Side-chain replacements in a minibinder against a probable 2-phosphosulfolactate phosphatase

The target was the probable 2-phosphosulfolactate phosphatase of Pseudothermotoga lettingae.

Target sequence: MIDVLFLPEPVSQQHVCVVVDVLRATSTIVTALANGARCVVPVRKIAEAKKRKAENILICGERKGIKPKGFDLGNSPIEYFTVKDKEVILTTTNGTRAISMINSQKLYAACFLNLHAVIEQLRNHDHVTIVCSGQKGKIAYEDVLCAGAIVYELNDKLTDGARISRELWKQSRRKDLSKLLFESQHAQELAEYGFSSDITFCSQTDLYSIVPVFVEDRFIKQAP

Starting sequence of the 84-residue minibinder: GPKTRFARLPRDEKIAEFQRQLGNAPRSTGILIEAAEQAAADIADGSVDREDALRRLALALTYLGIHVRDSSEHLRTNARRIDA

Here is the predicted structure of the unmutated complex.
Amino acid sequence: MIDVLFLPEPVSQQHVCVVVDVLRATSTIVTALANGARCVVPVRKIAEAKKRKAENILICGERKGIKPKGFDLGNSPIEYFTVKDKEVILTTTNGTRAISMINSQKLYAACFLNLHAVIEQLRNHDHVTIVCSGQKGKIAYEDVLCAGAIVYELNDKLTDGARISRELWKQSRRKDLSKLLFESQHAQELAEYGFSSDITFCSQTDLYSIVPVFVEDRFIKQAP
Amino acid sequence: GPKTRFARLPRDEKIAEFQRQLGNAPRSTGILIEAAEQAAADIADGSVDREDALRRLALALTYLGIHVRDSSEHLRTNARRIDA
């Protein structure tokens, strides 16, 4: 059975979960690990992130879309091309909160950048819940669209949330994904802050073939 | 649209918001240049998969071009609106 949650809610350990935050947290996590970061450690608070600063540890993230003062990197995935062998401590408005609510047997991170890699990983699981991070408690169009793209390629029993997501993707999949993402409310906000190139980057499909897996307190690349 | 959030701010708030945004463009530009330089060095050195290094170089140069174009347009637009 495949479920899609349009907003984060507590999930217990009986499920394989996939967290989605297309603009931008899971796109950042995927990009960092694809470019050789040792791990990405999501934390909820700026103060918690700052306490971890050390050699080869980068303090990264955003509040209201912008890199906080004293952070090494923001939440622009294109800033994560040069993080080889670094530990990335990441705090974001929506994505790190969503991750904190999930206590599942397996947790993967997904976006369009690693879309088919995640789909192939999920074919081996009987129960999958896709958790959309949303934006400030509201549904994020781009997250539901990405969840729908995942569901569309899986052959299993669907909940209503998964069915709705799949139909959204089915109606959209022949269209220009970059244009679709730019129409979302979150993309409009990010573009207003000067992050249009991030939206273009996050609309790339299958740029990377890695699947971040959450172990204890961090995402790492899944071992073959 | 013609009435963005930025365009509606009072002038002193426009300046503060512009300054807050300004640091993002140079930082990402510098990182993309570094990524291109590292990929080029890897190609010359032969210490990593050359095909992967070429893909990283092409990606870094592609997004450098997109980022610089988009950022310059955004900043120019907002700079004109400070005194509009």

Every structure and binding outcome described here was computed rather than measured.

Following the first replacement, Gln21Met, predicted binding to the target was reduced. Gln21, in the binder's first helix, had rested against target Tyr193, whereas methionine found no lasting partner. The contacts of binder Arg20 with target Ile66 and binder Asn24 with target Phe195 also disappeared. The starting design remained the template, meaning the best design so far, on which each step was built.

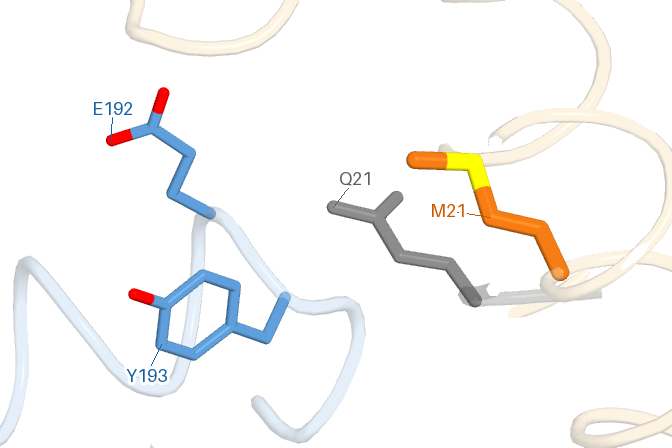
Gln21Met beside target Glu192 and Tyr193, with the old side chain in gray, the new one in orange and target residues in blue. Throughout, dashed lines are the polar contacts of just the one model drawn; the text goes by what most predictions agree on, which may be fewer bonds.

Relative to the template, Arg20Gln probably bound about the same, according to the prediction, and was not kept. Glutamine lay against target Ile66 as arginine had, suggesting that this first-helix contact needed no positive charge.

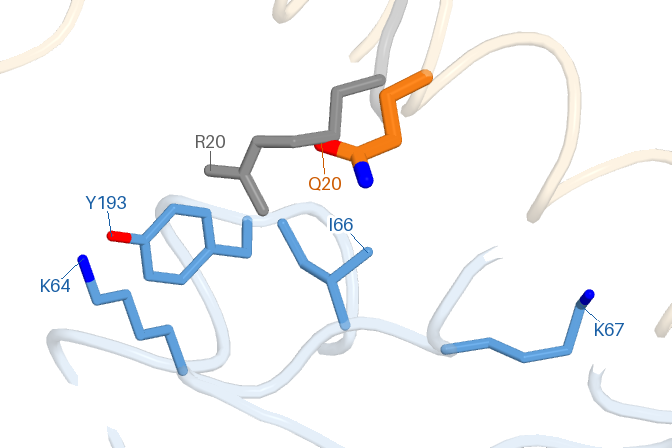
Arg20Gln with target Lys64, Ile66, Lys67 and Tyr193.

Ser28Tyr + Ala60Phe + His74Tyr seemed, as modelled, to slightly disfavor complex formation, and was set aside. Binder Tyr28 kept serine's hydrogen bond to target Glu79 and also reached Ser76, Ile78 and Phe195. In the binder's second helix, Phe60 leaned on target Phe81, while Tyr74 retained histidine's hydrogen bond to the backbone of target Glu192 but lost that to Gly194. The added contacts brought no net benefit, though no single replacement could be blamed.

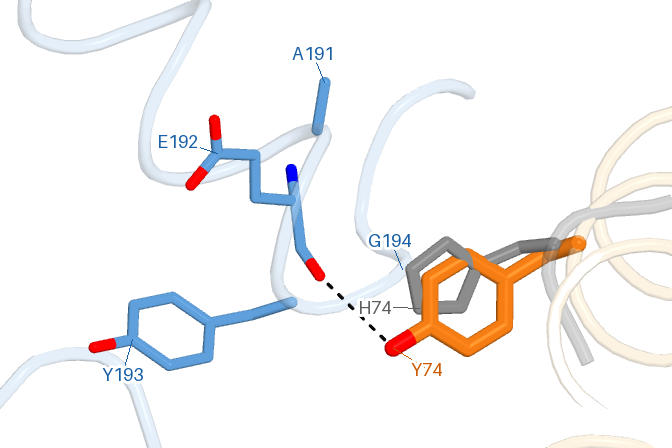
His74Tyr with target Ala191, Glu192, Tyr193 and Gly194.

The predicted interaction made by the Leu59Trp variant lost much strength against the template. Leu59, in the second helix, had fitted against target Phe81 and Leu207. Tryptophan kept Leu207 and reached target Gln204 but gave up Phe81, and binder Ser28 lost its hydrogen bond to target Glu79. The indole was probably too bulky for this hydrophobic site, and leucine was retained.

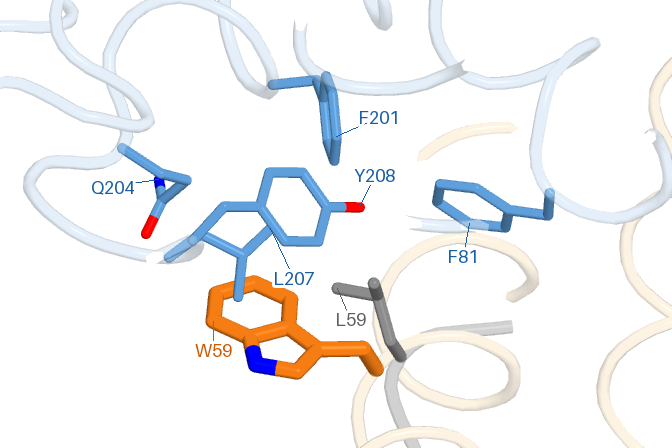
Leu59Trp among target Phe81, Phe201, Gln204, Leu207 and Tyr208.

When Phe6Lys + Asn24Gly + Ala60Ile was introduced, predicted binding was greatly weakened. Binder loop residue 6 lost its faint contact with target Glu192, Gly24 only grazed target Phe195, where asparagine had rested, and Ile60 met target Phe81. The binder also shifted on the target. Glycine may have cost both side-chain contact and helix stability, but its effect was not isolated. The template was unchanged.

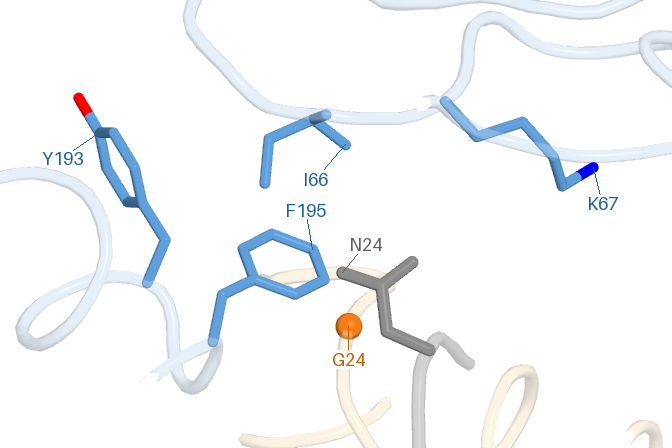
Asn24Gly with target Ile66, Lys67, Tyr193 and Phe195.

Asn24Gln left the design a slightly stronger predicted binder and entered the template. Glutamine preserved the contact with target Phe195 and added hydrogen bonds to the target backbone at Tyr193 and Gly194, although binder Gln21 no longer lay against Tyr193. The extra methylene plausibly brought the amide within reach of that backbone.

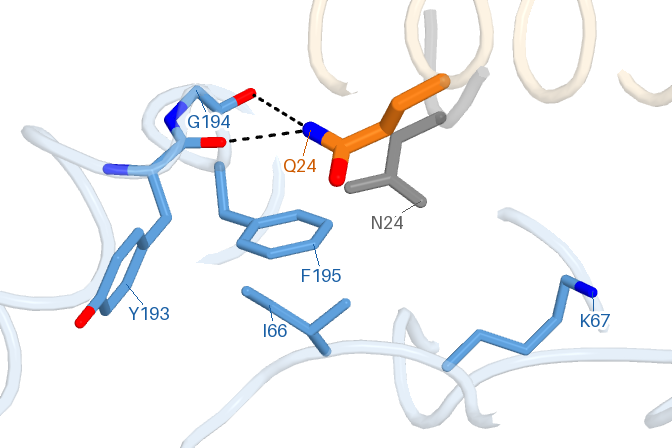
Asn24Gln with target Ile66, Lys67, Tyr193, Gly194 and Phe195.

Following Arg27Asp + Tyr63Leu + His67Val, computed binding was reduced, and the set was dropped. Arg27, in the first helix, had formed a salt bridge with target Glu79 while lying against the like-charged Lys67; aspartate engaged neither. In the second helix, Leu63 kept target Thr200 and Phe201 and gained Ser197 but lost Ile78 and Gln204, and Val67 could not replace histidine's hydrogen bond to Ser197. The binder shifted, and any of these losses may have contributed.

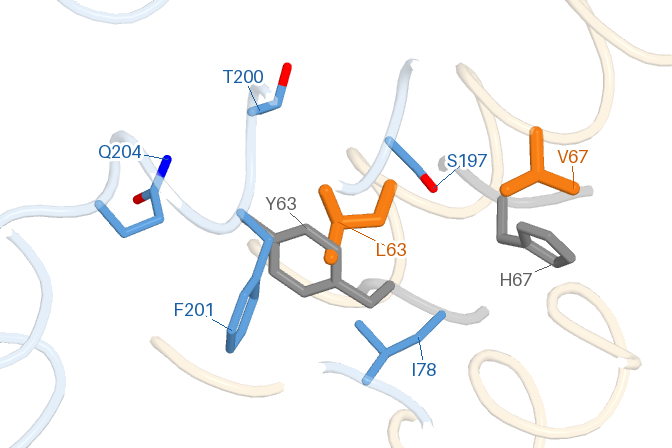
Tyr63Leu + His67Val with target Ile78, Ser197, Thr200, Phe201 and Gln204.

Relative to the template, Ser28Thr + Gln38Glu + Arg76Ala seemed to favor complex formation in the prediction, and all three were carried forward. Binder residue 28 exchanged a hydrogen bond to target Glu79 for contact with Ile78, a nonpolar partner suited to threonine's methyl group. Glu38, in the first helix, only brushed target Thr82, and residue 76, in the second, had no stable target partner before or after. Threonine was a plausible contributor, but was not tested alone.

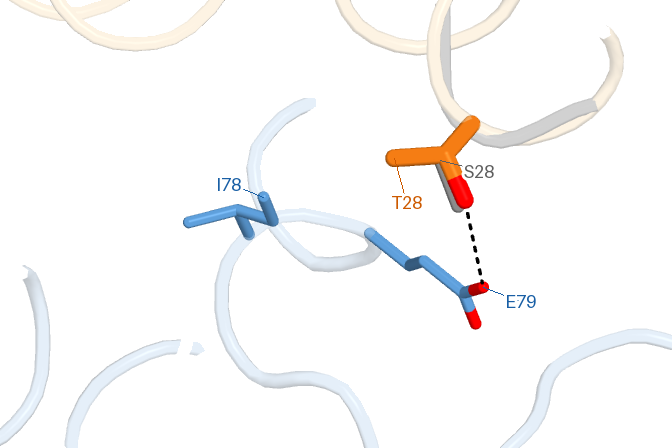
Ser28Thr beside target Ile78 and Glu79.

The modelled interaction of the Arg20Gln + Ile31Leu + Glu34Ala variant kept the strength of the template, which stayed in place. Along the first helix, Gln20 held target Ile66 but lost arginine's hydrogen bond to the Tyr193 backbone, Leu31 touched target Leu73 as well as Glu79, and Ala34 largely withdrew from target Thr82. These changes were either minor or offset one another.

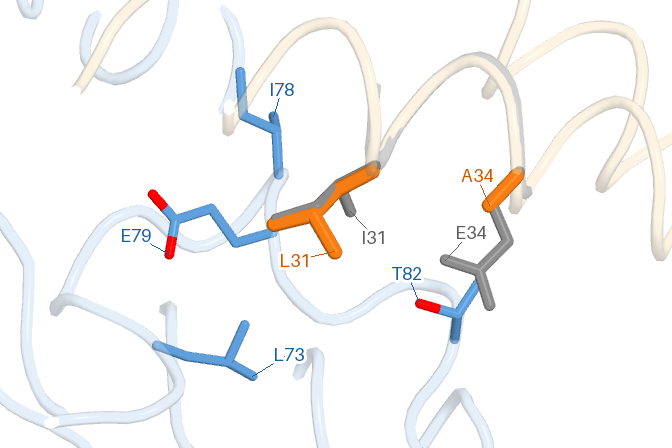
Ile31Leu + Glu34Ala with target Leu73, Ile78, Glu79 and Thr82.

Arg20Gln alone, on this newer template, left an equally good predicted binder and was not adopted. Contact with target Ile66 again survived while the hydrogen bond to the Tyr193 backbone was lost. New contacts elsewhere, including a salt bridge from binder Arg5 to target Glu192, may have compensated.

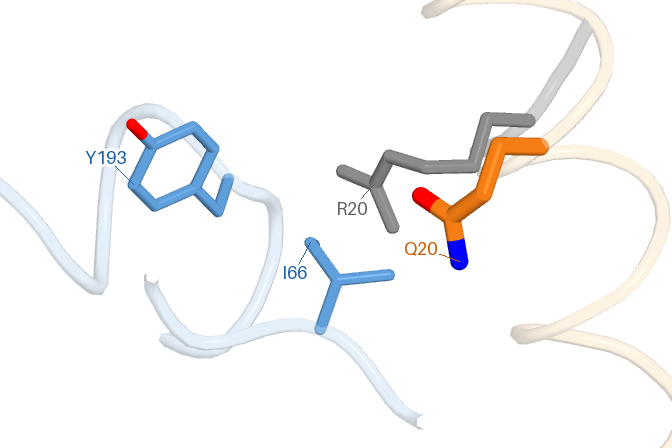
Arg20Gln with target Ile66 and Tyr193.

Following Tyr63Arg + His67Asp + Asp70Ser, predicted binding was sharply reduced, and the variant was discarded. In the template, Tyr63 covered target Ile78, Thr200 and Phe201 and hydrogen-bonded to Gln204, His67 skimmed target Ser197, and Asp70 lay against target Ser196. The variant could not be placed reliably on the target, so its contacts were unknown. New charges beside a largely nonpolar patch were one possible cause.

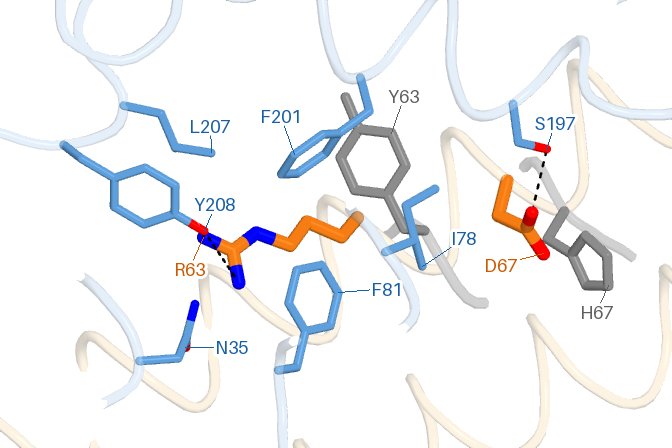
Tyr63Arg + His67Asp with target residues including Ile78, Phe81, Ser197 and Phe201.

Relative to the template, Glu38Phe was predicted to bind about the same and was not kept. The ring settled against target Thr82, which glutamate had only brushed, but binder Gln21 lost its contacts with target Glu192 and Tyr193. A larger nonpolar group here apparently offered no net advantage.

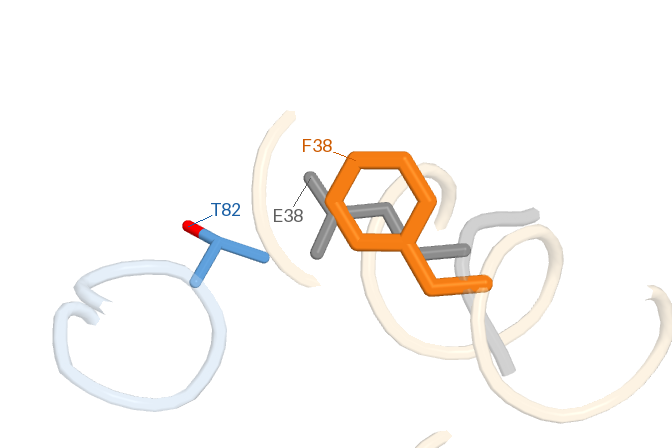
Glu38Phe beside target Thr82.

Pro26Ile seemed, as computed, to slightly favor complex formation, and became part of the template. Neither residue made lasting contact with the target, so the contacts did not explain the gain. Proline lacks the backbone amide hydrogen used in helical hydrogen bonding, and its removal may have steadied the first helix.

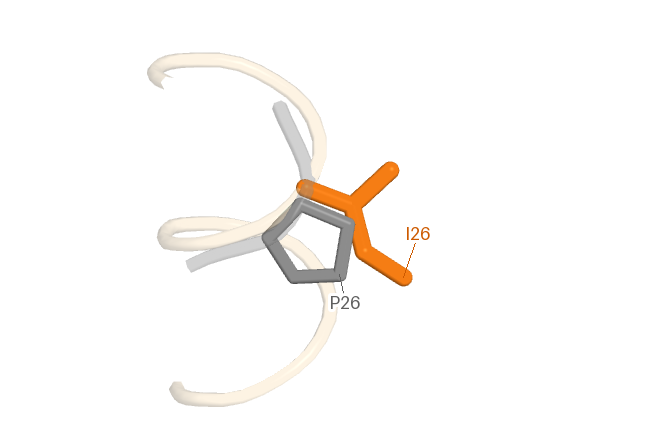
Pro26Ile, with no target residue near enough to be drawn.

The predicted interaction of the His67Thr variant matched the template in strength, and histidine stayed. Threonine hydrogen-bonded to target Ser197, which histidine only skimmed. A hydroxyl suits a serine partner, but such a bond may merely replace one made with water.

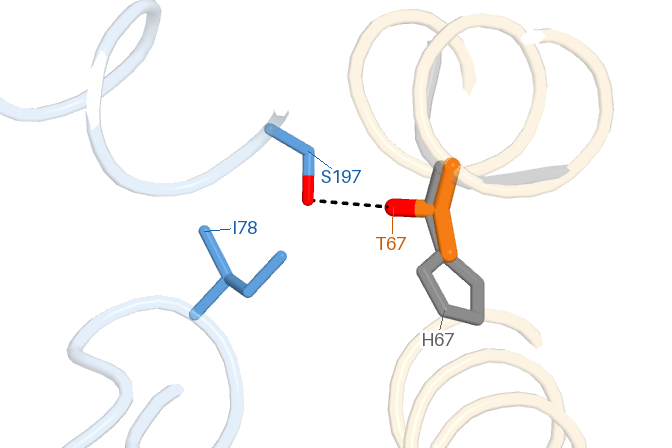
His67Thr with target Ile78 and Ser197.

When Lys14Arg + Glu34Ala + Tyr63Met was introduced, computed binding was essentially unchanged, and the template stood. First-helix residue 14 engaged the target in neither form, and Ala34 again loosened the contact with target Thr82. Binder Met63 kept target Ile78 and Phe201 and exchanged Thr200 for Phe81 and Ser197, suggesting that a flexible nonpolar chain could stand in for the ring.

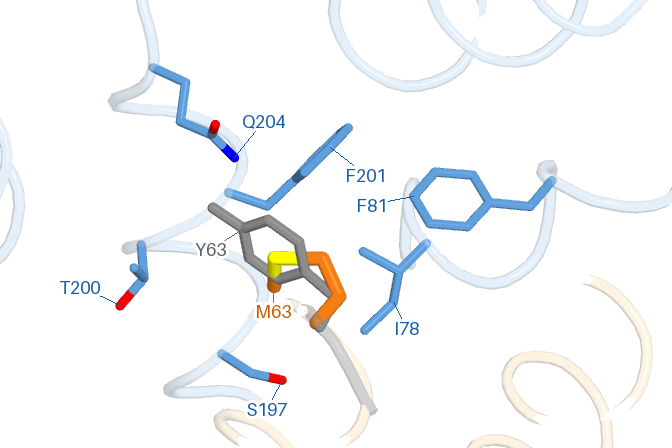
Tyr63Met with target Ile78, Phe81, Ser197, Thr200, Phe201 and Gln204.

Thr28Arg left the design an equally good binder in the prediction and was not carried forward. Arginine retained target Ile78, reached Phe195, hydrogen-bonded to Ser76 and Ser197, and formed salt bridges with Glu79 and Asp198. The cost of desolvating and ordering a long charged side chain may have cancelled these gains.

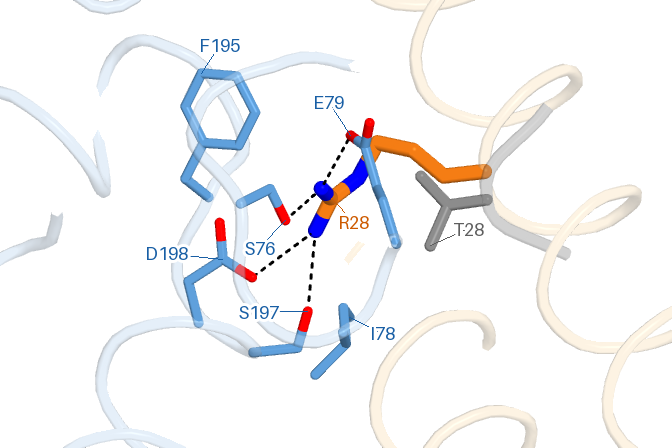
Thr28Arg among target Ser76, Ile78, Glu79, Phe195, Ser197 and Asp198.

Following Tyr63Met alone, predicted binding was unaltered, and tyrosine was retained. Methionine again gave up target Thr200 while spanning Ile78, Phe81, Ser197 and Phe201. This step isolated the replacement and indicated that the patch did not require an aromatic partner.

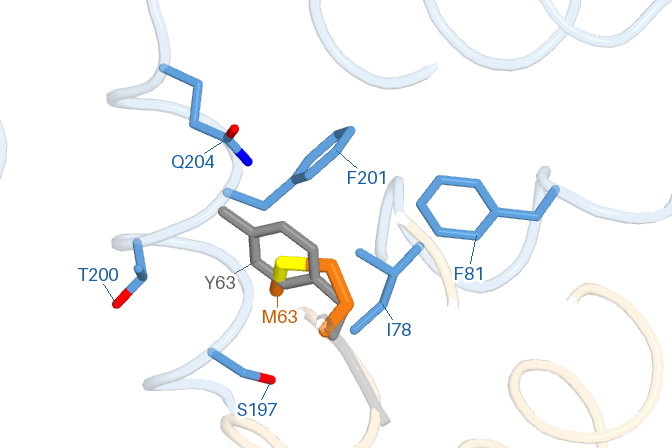
Tyr63Met among target Ile78, Phe81, Ser197, Thr200, Phe201 and Gln204.

Relative to the template, Ile31Val + Glu38Ser + His74Gly probably bound the same, as modelled, and was not adopted. Binder Val31 kept target Glu79 and added Thr82, while Ser38 lost touch with the target. Gly74 gave up histidine's contacts with target Glu192 and Gly194, including a backbone hydrogen bond. These were apparently dispensable, or were offset by new hydrogen bonds from binder Arg5 and Arg20 to target Tyr193.

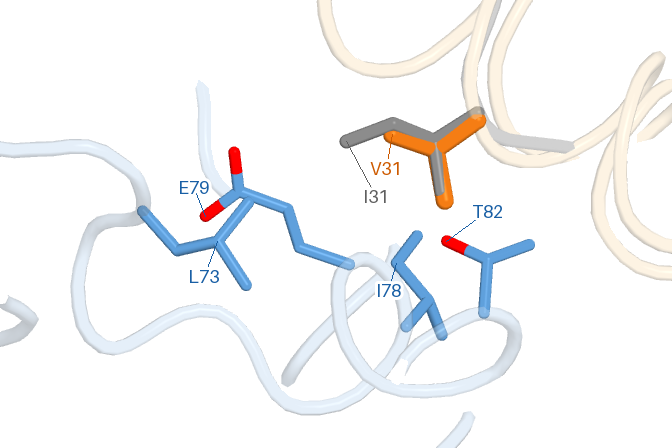
Ile31Val with target Leu73, Ile78, Glu79 and Thr82.

The best design overall carried Asn24Gln + Pro26Ile + Ser28Thr + Gln38Glu + Arg76Ala. It was predicted to bind far better than the starting design, with a confidently modelled interface.

Final sequence: GPKTRFARLPRDEKIAEFQRQLGQAIRTTGILIEAAEEAAADIADGSVDREDALRRLALALTYLGIHVRDSSEHLATNARRIDA

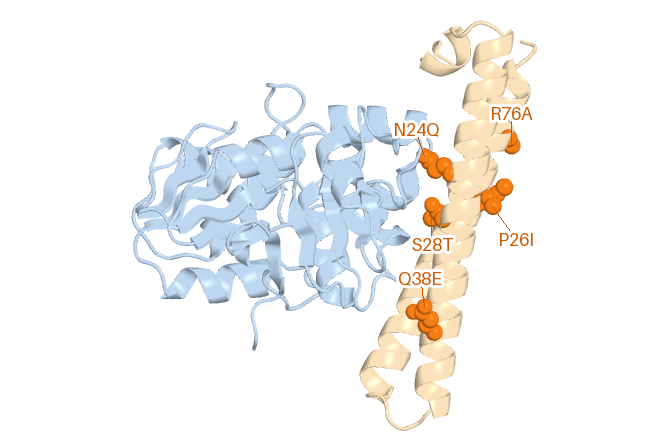
The whole final complex, with the target in pale blue, the binder in pale orange and side chains that differ from the start as orange spheres.

Taken together, the predictions favored a binder that covered target Ile78, Phe81, Phe201 and Leu207 with well-fitted, largely nonpolar side chains. Binder Leu32 and Ala35, which were never varied, shared this role with Leu59 and Tyr63, and methionine served equally at position 63. Beside that patch, the predictions favored glutamine at binder positions 21 and 24, where amides could reach the target backbone at Glu192 and Tyr193. They also preferred isoleucine to proline at position 26, while threonine and arginine did equally well at position 28 against target Ile78.

Binder positions 20, 31, 34, 38, 67 and 74 each accepted at least one alternative, and extra contacts did not reliably improve predicted binding. The predictions disfavored tryptophan at position 59 and methionine at position 21. They also disfavored the combinations that put glycine at position 24, removed the Arg27 side chain's contacts while shortening residues 63 and 67, or placed charges at positions 63 and 67, although the individual replacements in those sets were never separated.